# Reshaping a nanobody against a DeoR family regulator

The starting design is a nanobody that sits against a DeoR family transcriptional regulator, or possibly just one domain of it.

Target: MTLYNARDEARPPEPWENNMNERQLKALEYVQRNGSISNGDYRQLCQHVGPETLRLDLSDLVNKGVLLKIGDKRGTRYILK

Starting nanobody: QVQLQESGGGLVQAGGSLRLSCAASRSPSVILSTNWYRQPPGMQRELVATIDLTSNINYADSVKGRFTISRDRARNTVYLQMNSLKPEDTGVYYCNAVTRSPDRDGAEDYWGQGTQVTVSS

Here is the predicted structure of the unmutated complex.
Amino acid sequence: MTLYNARDEARPPEPWENNMNERQLKALEYVQRNGSISNGDYRQLCQHVGPETLRLDLSDLVNKGVLLKIGDKRGTRYILK
Amino acid sequence: QVQLQESGGGLVQAGGSLRLSCAASRSPSVILSTNWYRQPPGMQRELVATIDLTSNINYADSVKGRFTISRDRARNTVYLQMNSLKPEDTGVYYCNAVTRSPDRDGAEDYWGQGTQVTVSS
């Protein structure tokens, strides 16, 4: 249940923020703790998950404006926006 | 779970400024938003400002132009800079975090203990 109050109050966060999957939440927790996450870090967090799924997870977080992708292909890291 | 510690409240004359801080403990929970509420004497708690995971910021109309919310991710701390303070800004200011955890469904709220702000005429 989402509780919103529009009178003289700032808007609460959008419900889409609650639609992140468990893998993505692990990635975000990792970034909060360590400052950034690499593709290698993410593979270690989510062993036995296909590389395309992991790529789409991070791409989705970038597209949502949650993460910023920095560096080039081999040095790619992701930080919180 | 997330523990929140507010600081920076106090007594200030009208027209003055204060900066509130909300330091969050590190935890397995992801902070989706950090929110400042205030409770004026004898009144219900009201939302003042919010900053979410994507850095989207919103303010209550009563504080727009005078208050600024900001975040230091390295310190896991959210600030509320309060300028041009008025007696009607008096109240207890609470920090609230809306969180998600990888190992449970749904969002959870955590609250600090509050910090008193008193604005004298």

Residues are numbered sequentially along each chain, without an antibody numbering scheme. All structures and effects on binding here are a prediction model's best guesses, and none has been measured.

The nanobody's CDR1 loop lies along a target helix, with V30 against the target's L25, L28 and E29, while R26, S29 and I31 hydrogen bond to the target's Q32. In CDR2, L53 and T54 cover a hydrophobic patch formed by the target's W16, V66 and L80. CDR3 reaches the helix through R100 and P102, and the nanobody's S55 and R73 bond to the backbone of the target's K81.

Each candidate changes the nanobody and is compared with the working design, the best so far.

## L53G + T54V

L53 rests on the target's V66 and L80, and T54 on its W16 and V66. What happens when one loses its side chain and the other its hydroxyl?

Prediction: A large loss, with no reliable placement on the target. Glycine probably leaves the hydrophobic patch uncovered and loosens the loop, though the two changes are not tested separately.

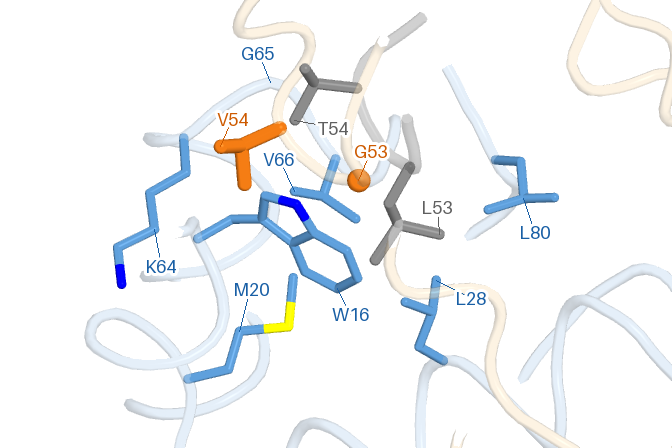
L53G and T54V near the target's W16, V66 and L80, with old side chains gray, new ones orange and target residues blue. Throughout, dashed lines are the polar contacts of just the one model drawn; a bond that most other predictions lack is treated as absent in the text.

## L32E + N58D

L32 leans on the target's E17, while N58 has no lasting contact. How do two acidic replacements fare?

Prediction: This is a much poorer predicted binder, and its position is uncertain. A glutamate beside the target's E17 would plausibly be repelled.

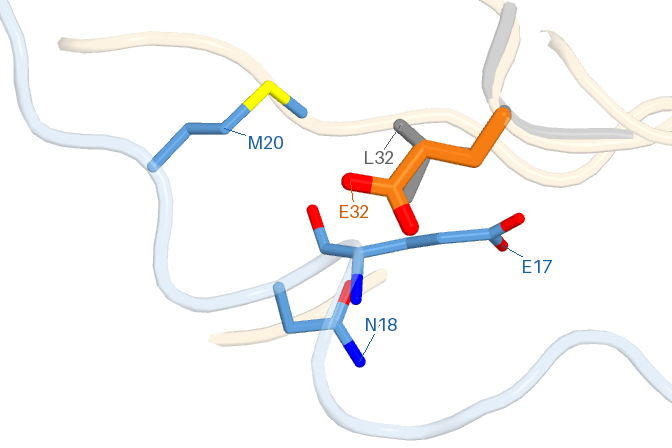
L32E, overlaid on the earlier pose, near the target's E17, N18 and M20.

## V30S + D52N

V30 nestles against the target's L25, L28 and E29, and D52 has no steady partner. What do a small polar residue and a neutral amide do here?

Prediction: The loss is large, and no convincing complex forms. Serine likely gives up valine's nonpolar fit against the helix, while asparagine's share is unknown.

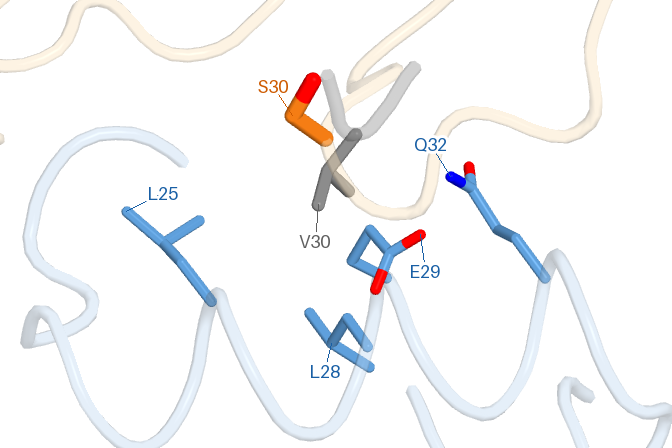
V30S, overlaid on the earlier pose, beside the target's L25, L28 and E29.

## V30G + L32G

V30 meets the target's L25, L28 and E29, and L32 its E17. What if both become glycine?

Prediction: Another large predicted loss, without a dependable pose. Removing both side chains probably costs buried surface and makes CDR1 floppier.

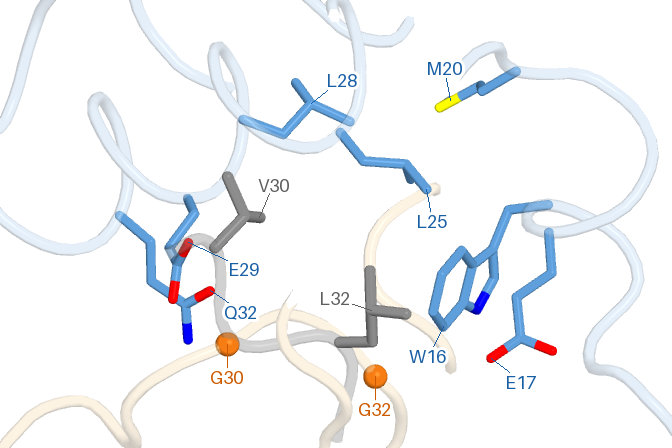
V30G and L32G with the target's E17, L25, L28 and E29.

## T50S + L53F

T50 only grazes the target's R11, and L53 covers its V66 and L80. How does trimming the first and making the second aromatic work out?

Prediction: The candidate is a poorer predicted binder, with no trustworthy placement. Phenylalanine keeps the hydrophobic character, but its rigid ring may not fit the patch.

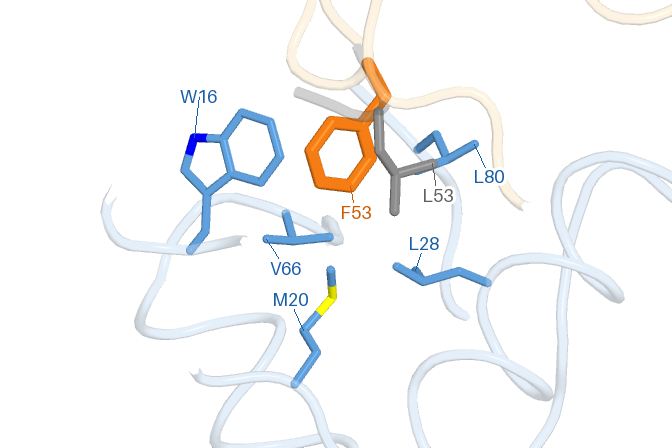
L53F near the target's W16, V66 and L80.

## V30M + N58D

V30 sits against the target's L25, L28 and E29, whereas N58 holds nothing consistently. What comes of a longer nonpolar chain and an added acid?

Prediction: A loss, with the pose unresolved. Methionine may be too long for valine's spot, though the aspartate could also be responsible.

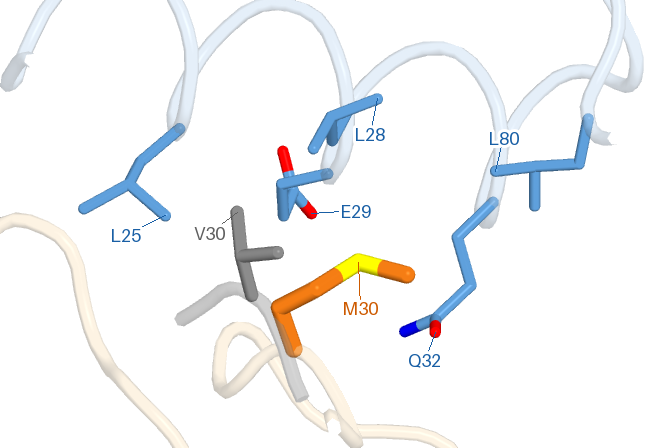
V30M beside the target's L25, L28 and E29.

## L32Y + L53R

These leucines touch different sites, L32 the target's E17 and L53 its V66 and L80. How do tyrosine and arginine compare?

Prediction: Predicted binding falls sharply, and the nanobody finds no clear seat. Arginine would bring a charge onto a greasy patch, and tyrosine may crowd its neighbors.

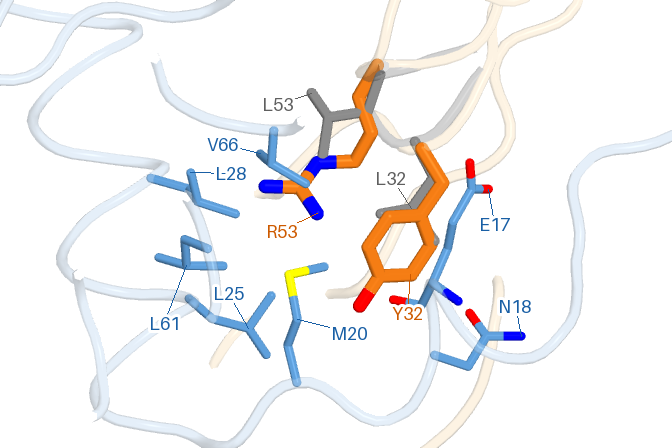
L32Y and L53R, overlaid on the earlier pose, near the target's E17, L28 and V66.

## S29D + D52I

S29 bonds through its backbone to the target's Q32, and D52 lacks a regular contact. What if position 29 gains an acid while position 52 turns hydrophobic?

Prediction: This is a poorer predicted binder whose placement is in doubt. The new aspartate may sit uncomfortably near the target's E29, and isoleucine offers nearby polar groups no hydrogen bond.

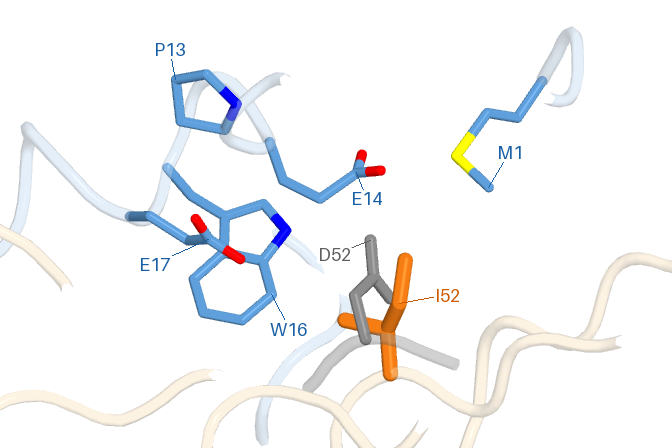
D52I near the target's E14, W16 and E17.

## T54Y + R100T

T54 touches the target's W16 and V66, and R100 lies across its L25. What follows from enlarging one and shortening the other?

Prediction: A predicted loss, with no settled pose. Tyrosine may be too bulky for the site, and threonine may fall short of the helix.

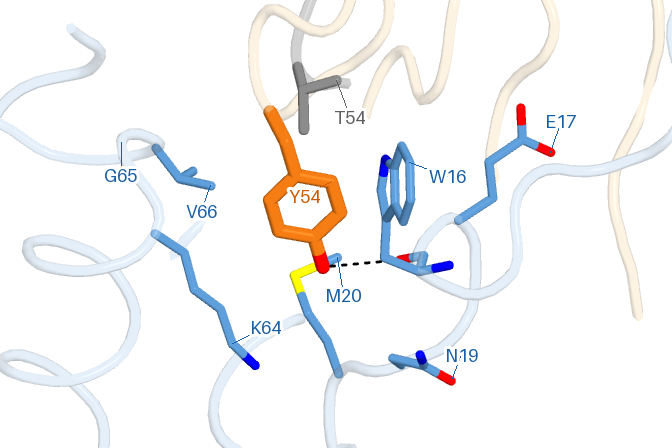
T54Y near the target's W16, G65 and V66.

## N58Y + P102T

N58 makes no stable contact, while P102 rests against the target's L25 and K26. How do tyrosine and threonine perform?

Prediction: The result is a loss, and the complex is poorly defined. Proline's ring may both shape CDR3 and supply a nonpolar contact, roles threonine would fill less well.

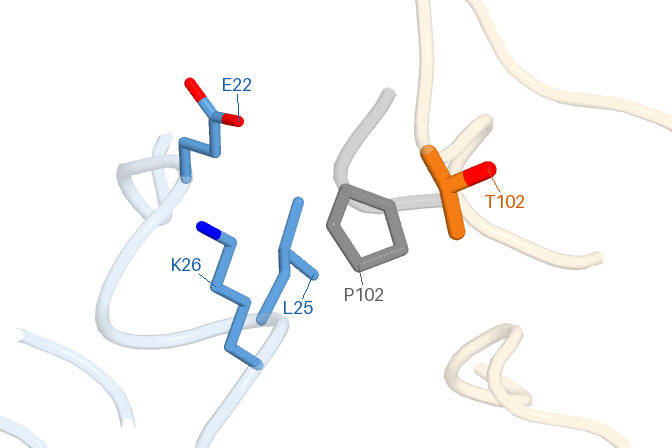
P102T, overlaid on the earlier pose, beside the target's E22, L25 and K26.

## L32N + Y59W

L32 contacts the target's E17, and Y59 has no persistent partner. What do an amide and a larger ring bring?

Prediction: A far poorer predicted binder, without a credible pose. Asparagine is near leucine in size but polar, which hints that nonpolar surface matters at position 32.

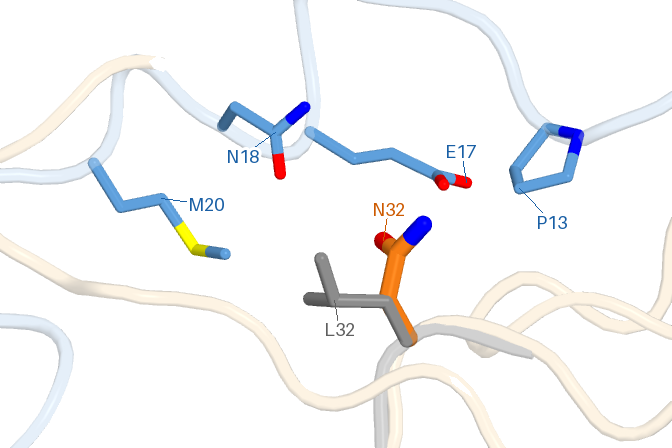
L32N, overlaid on the earlier pose, near the target's E17, N18 and M20.

## L32H + T50V

L32 lies against the target's E17, and T50 brushes its R11. What about histidine and valine?

Prediction: The predicted loss is large, and placement is again unreliable. Every replacement of L32 has come with a large loss, suggesting that leucine's shape and greasiness suit the site, although each had a companion change.

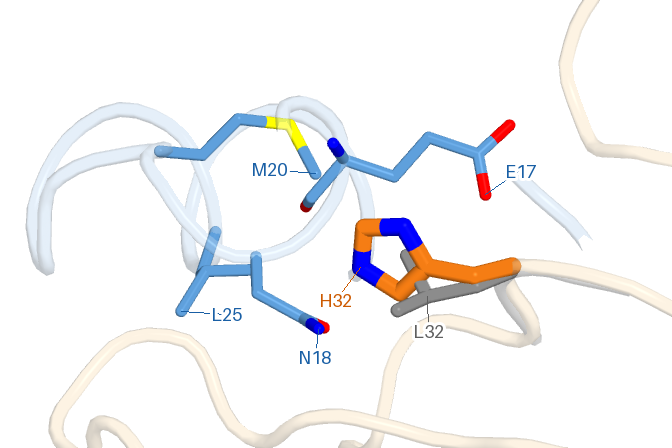
L32H, overlaid on the earlier pose, near the target's E17, M20 and L25.

## D52F + N58V

Neither D52 nor N58 touches the target steadily. What happens when both become hydrophobic?

Prediction: A large loss, with no well-supported pose. The original contacts do not explain it, though phenylalanine might crowd the interface or distort CDR2.

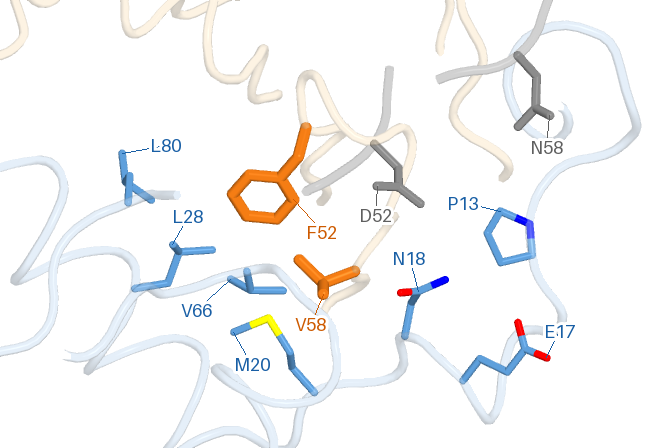
D52F and N58V with the target's P13, E17 and M20.

## R100F + A107L

R100 touches the target's L25, while A107 has no consistent contact. How does a more hydrophobic CDR3 behave?

Prediction: It makes a poorer predicted binder that cannot be placed with confidence. Arginine combines a flexible nonpolar stem with a charged tip, which may suit this partly acidic surface better than a ring does.

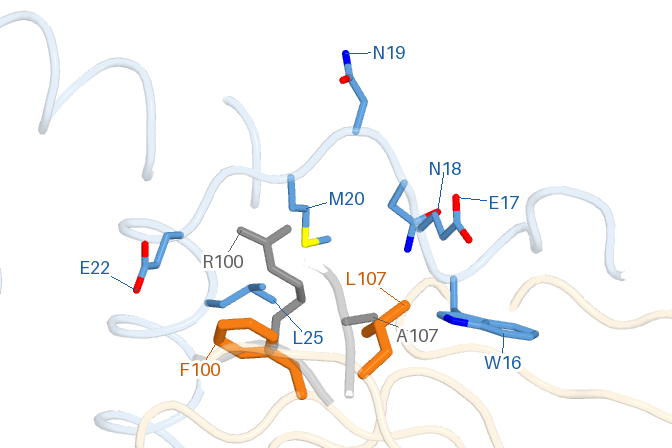
R100F and A107L with the target's E17, E22 and L25.

## S29G + D52S

S29 uses its backbone to bond to the target's Q32, and D52 has no fixed partner. What does shrinking both do?

Prediction: A large predicted gain, and this becomes the working design. The G29 backbone bonds to the target's E29 as well as Q32. S52 and T54 hydrogen bond to the target's E14, N56 settles against that same glutamate, and T50 now rests on the target's R11. S55 loses its bond to the target's K81.

Aspartate probably repelled the target's E14, whereas serine can donate a hydrogen bond to it. Losing the charge may not suffice, since candidates with asparagine, isoleucine or phenylalanine here all lost ground. Glycine may also help by letting CDR1 bend closer, so the credit stays with the pair.

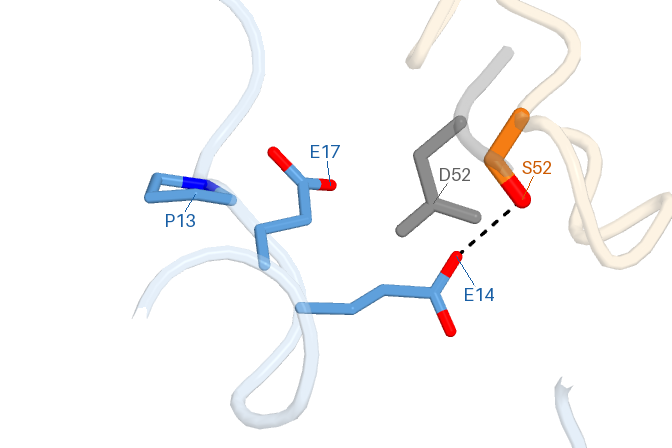
D52S beside the target's P13, E14 and E17.

## L53M + T54I

In the working design, L53 touches the target's W16 and L80. T54 contacts its W16 and V66 and bonds to its E14. What do methionine and isoleucine make of this patch?

Prediction: A better predicted binder, and both changes carry forward. M53 keeps leucine's contacts and also reaches the target's L28. I54 stays against the target's W16 and V66, while N56 takes over the bond to its E14. G29 loses its bond to the target's Q32.

Fuller hydrophobic coverage likely outweighs the lost bonds, with flexible methionine reaching where leucine does not.

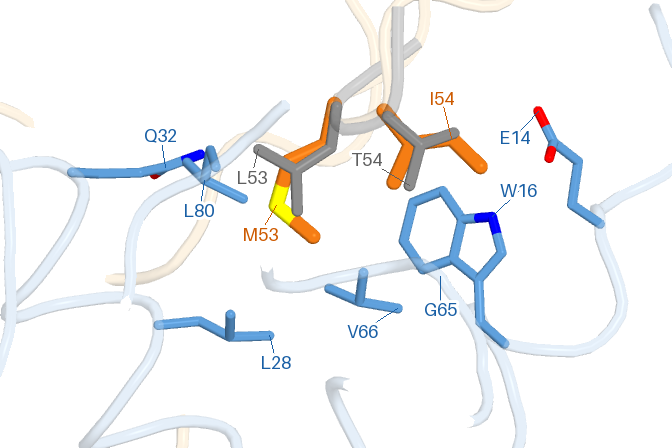
L53M and T54I among the target's W16, L28, V66 and L80.

## M53L + A107G

M53 spans the target's W16, L28 and L80, and A107 has no steady contact. What if leucine returns and alanine becomes glycine?

Prediction: A loss, so the working design keeps M53 and A107. Leucine holds the target's W16 and L80 but misses its L28, while G29 regains its bond to the target's Q32. G107 finds no lasting partner. This supports the value of methionine's reach, though glycine could also loosen CDR3.

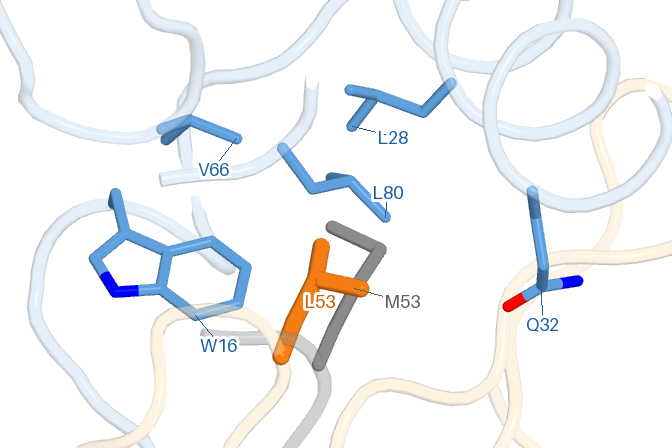
M53L near the target's W16, L28 and L80.

## P28R + I54V

P28 skims the target's E29, and I54 sits on its W16 and V66. How do an arginine and a smaller branched residue fare?

Prediction: A predicted gain, and both changes join the working design. The pose shifts, and the S27 backbone gains a hydrogen bond to the target's R33. R28 only grazes the target's E29 and R33, while V54 keeps isoleucine's contacts.

The new side chains' contacts hardly explain the gain, but removing proline may let CDR1 resettle. Valine's presence here also points to L53G as the likelier cause of the earlier L53G + T54V loss.

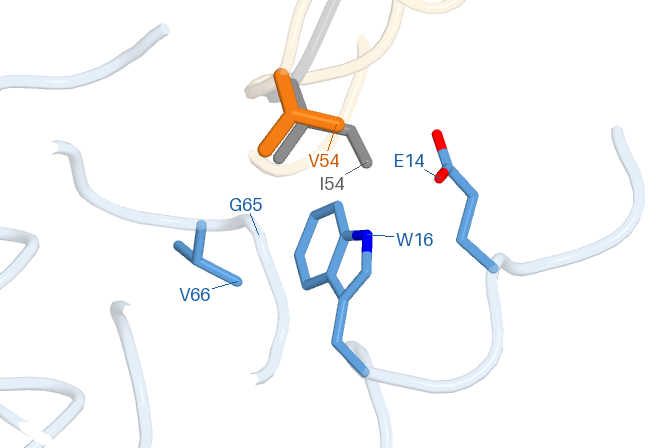
I54V beside the target's E14, W16 and V66.

## The resulting design

The best design overall carries P28R + S29G + D52S + L53M + T54V. It is a far better predicted binder than the start, with a confidently modelled interface.

Final nanobody: QVQLQESGGGLVQAGGSLRLSCAASRSRGVILSTNWYRQPPGMQRELVATISMVSNINYADSVKGRFTISRDRARNTVYLQMNSLKPEDTGVYYCNAVTRSPDRDGAEDYWGQGTQVTVSS

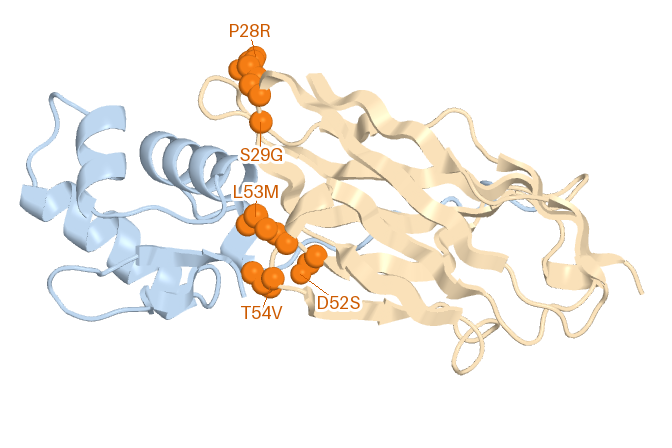
The whole final complex, with the target pale blue, the nanobody pale orange and side chains that differ from the start as orange spheres.

## What this target wants from a binder

Changes always came in pairs, so preferences at single positions are inferences.

Over the target's W16, L28, V66 and L80, the predictions favor nonpolar side chains of the right shape: flexible methionine at binder position 53, and compact valine or isoleucine at 54. Near the target's E14, they favor a small, neutral hydrogen bond donor at binder position 52, supported by N56.

Along the target's helix, they favor keeping the binder's V30, R100 and P102 against the target's L25, with the binder's CDR1 backbone free to bond to the target's E29, Q32 and R33. Glycine at binder position 29 and arginine in place of P28 both fit that arrangement. The binder's L32 stays against the target's W16 and E17, and its R73 anchors the edge at the target's L80 and K81.

The predictions argue against acids facing the target's glutamates, aromatic rings at binder positions 52 to 54, and glycine or polar replacements at binder positions 30, 32 and 53.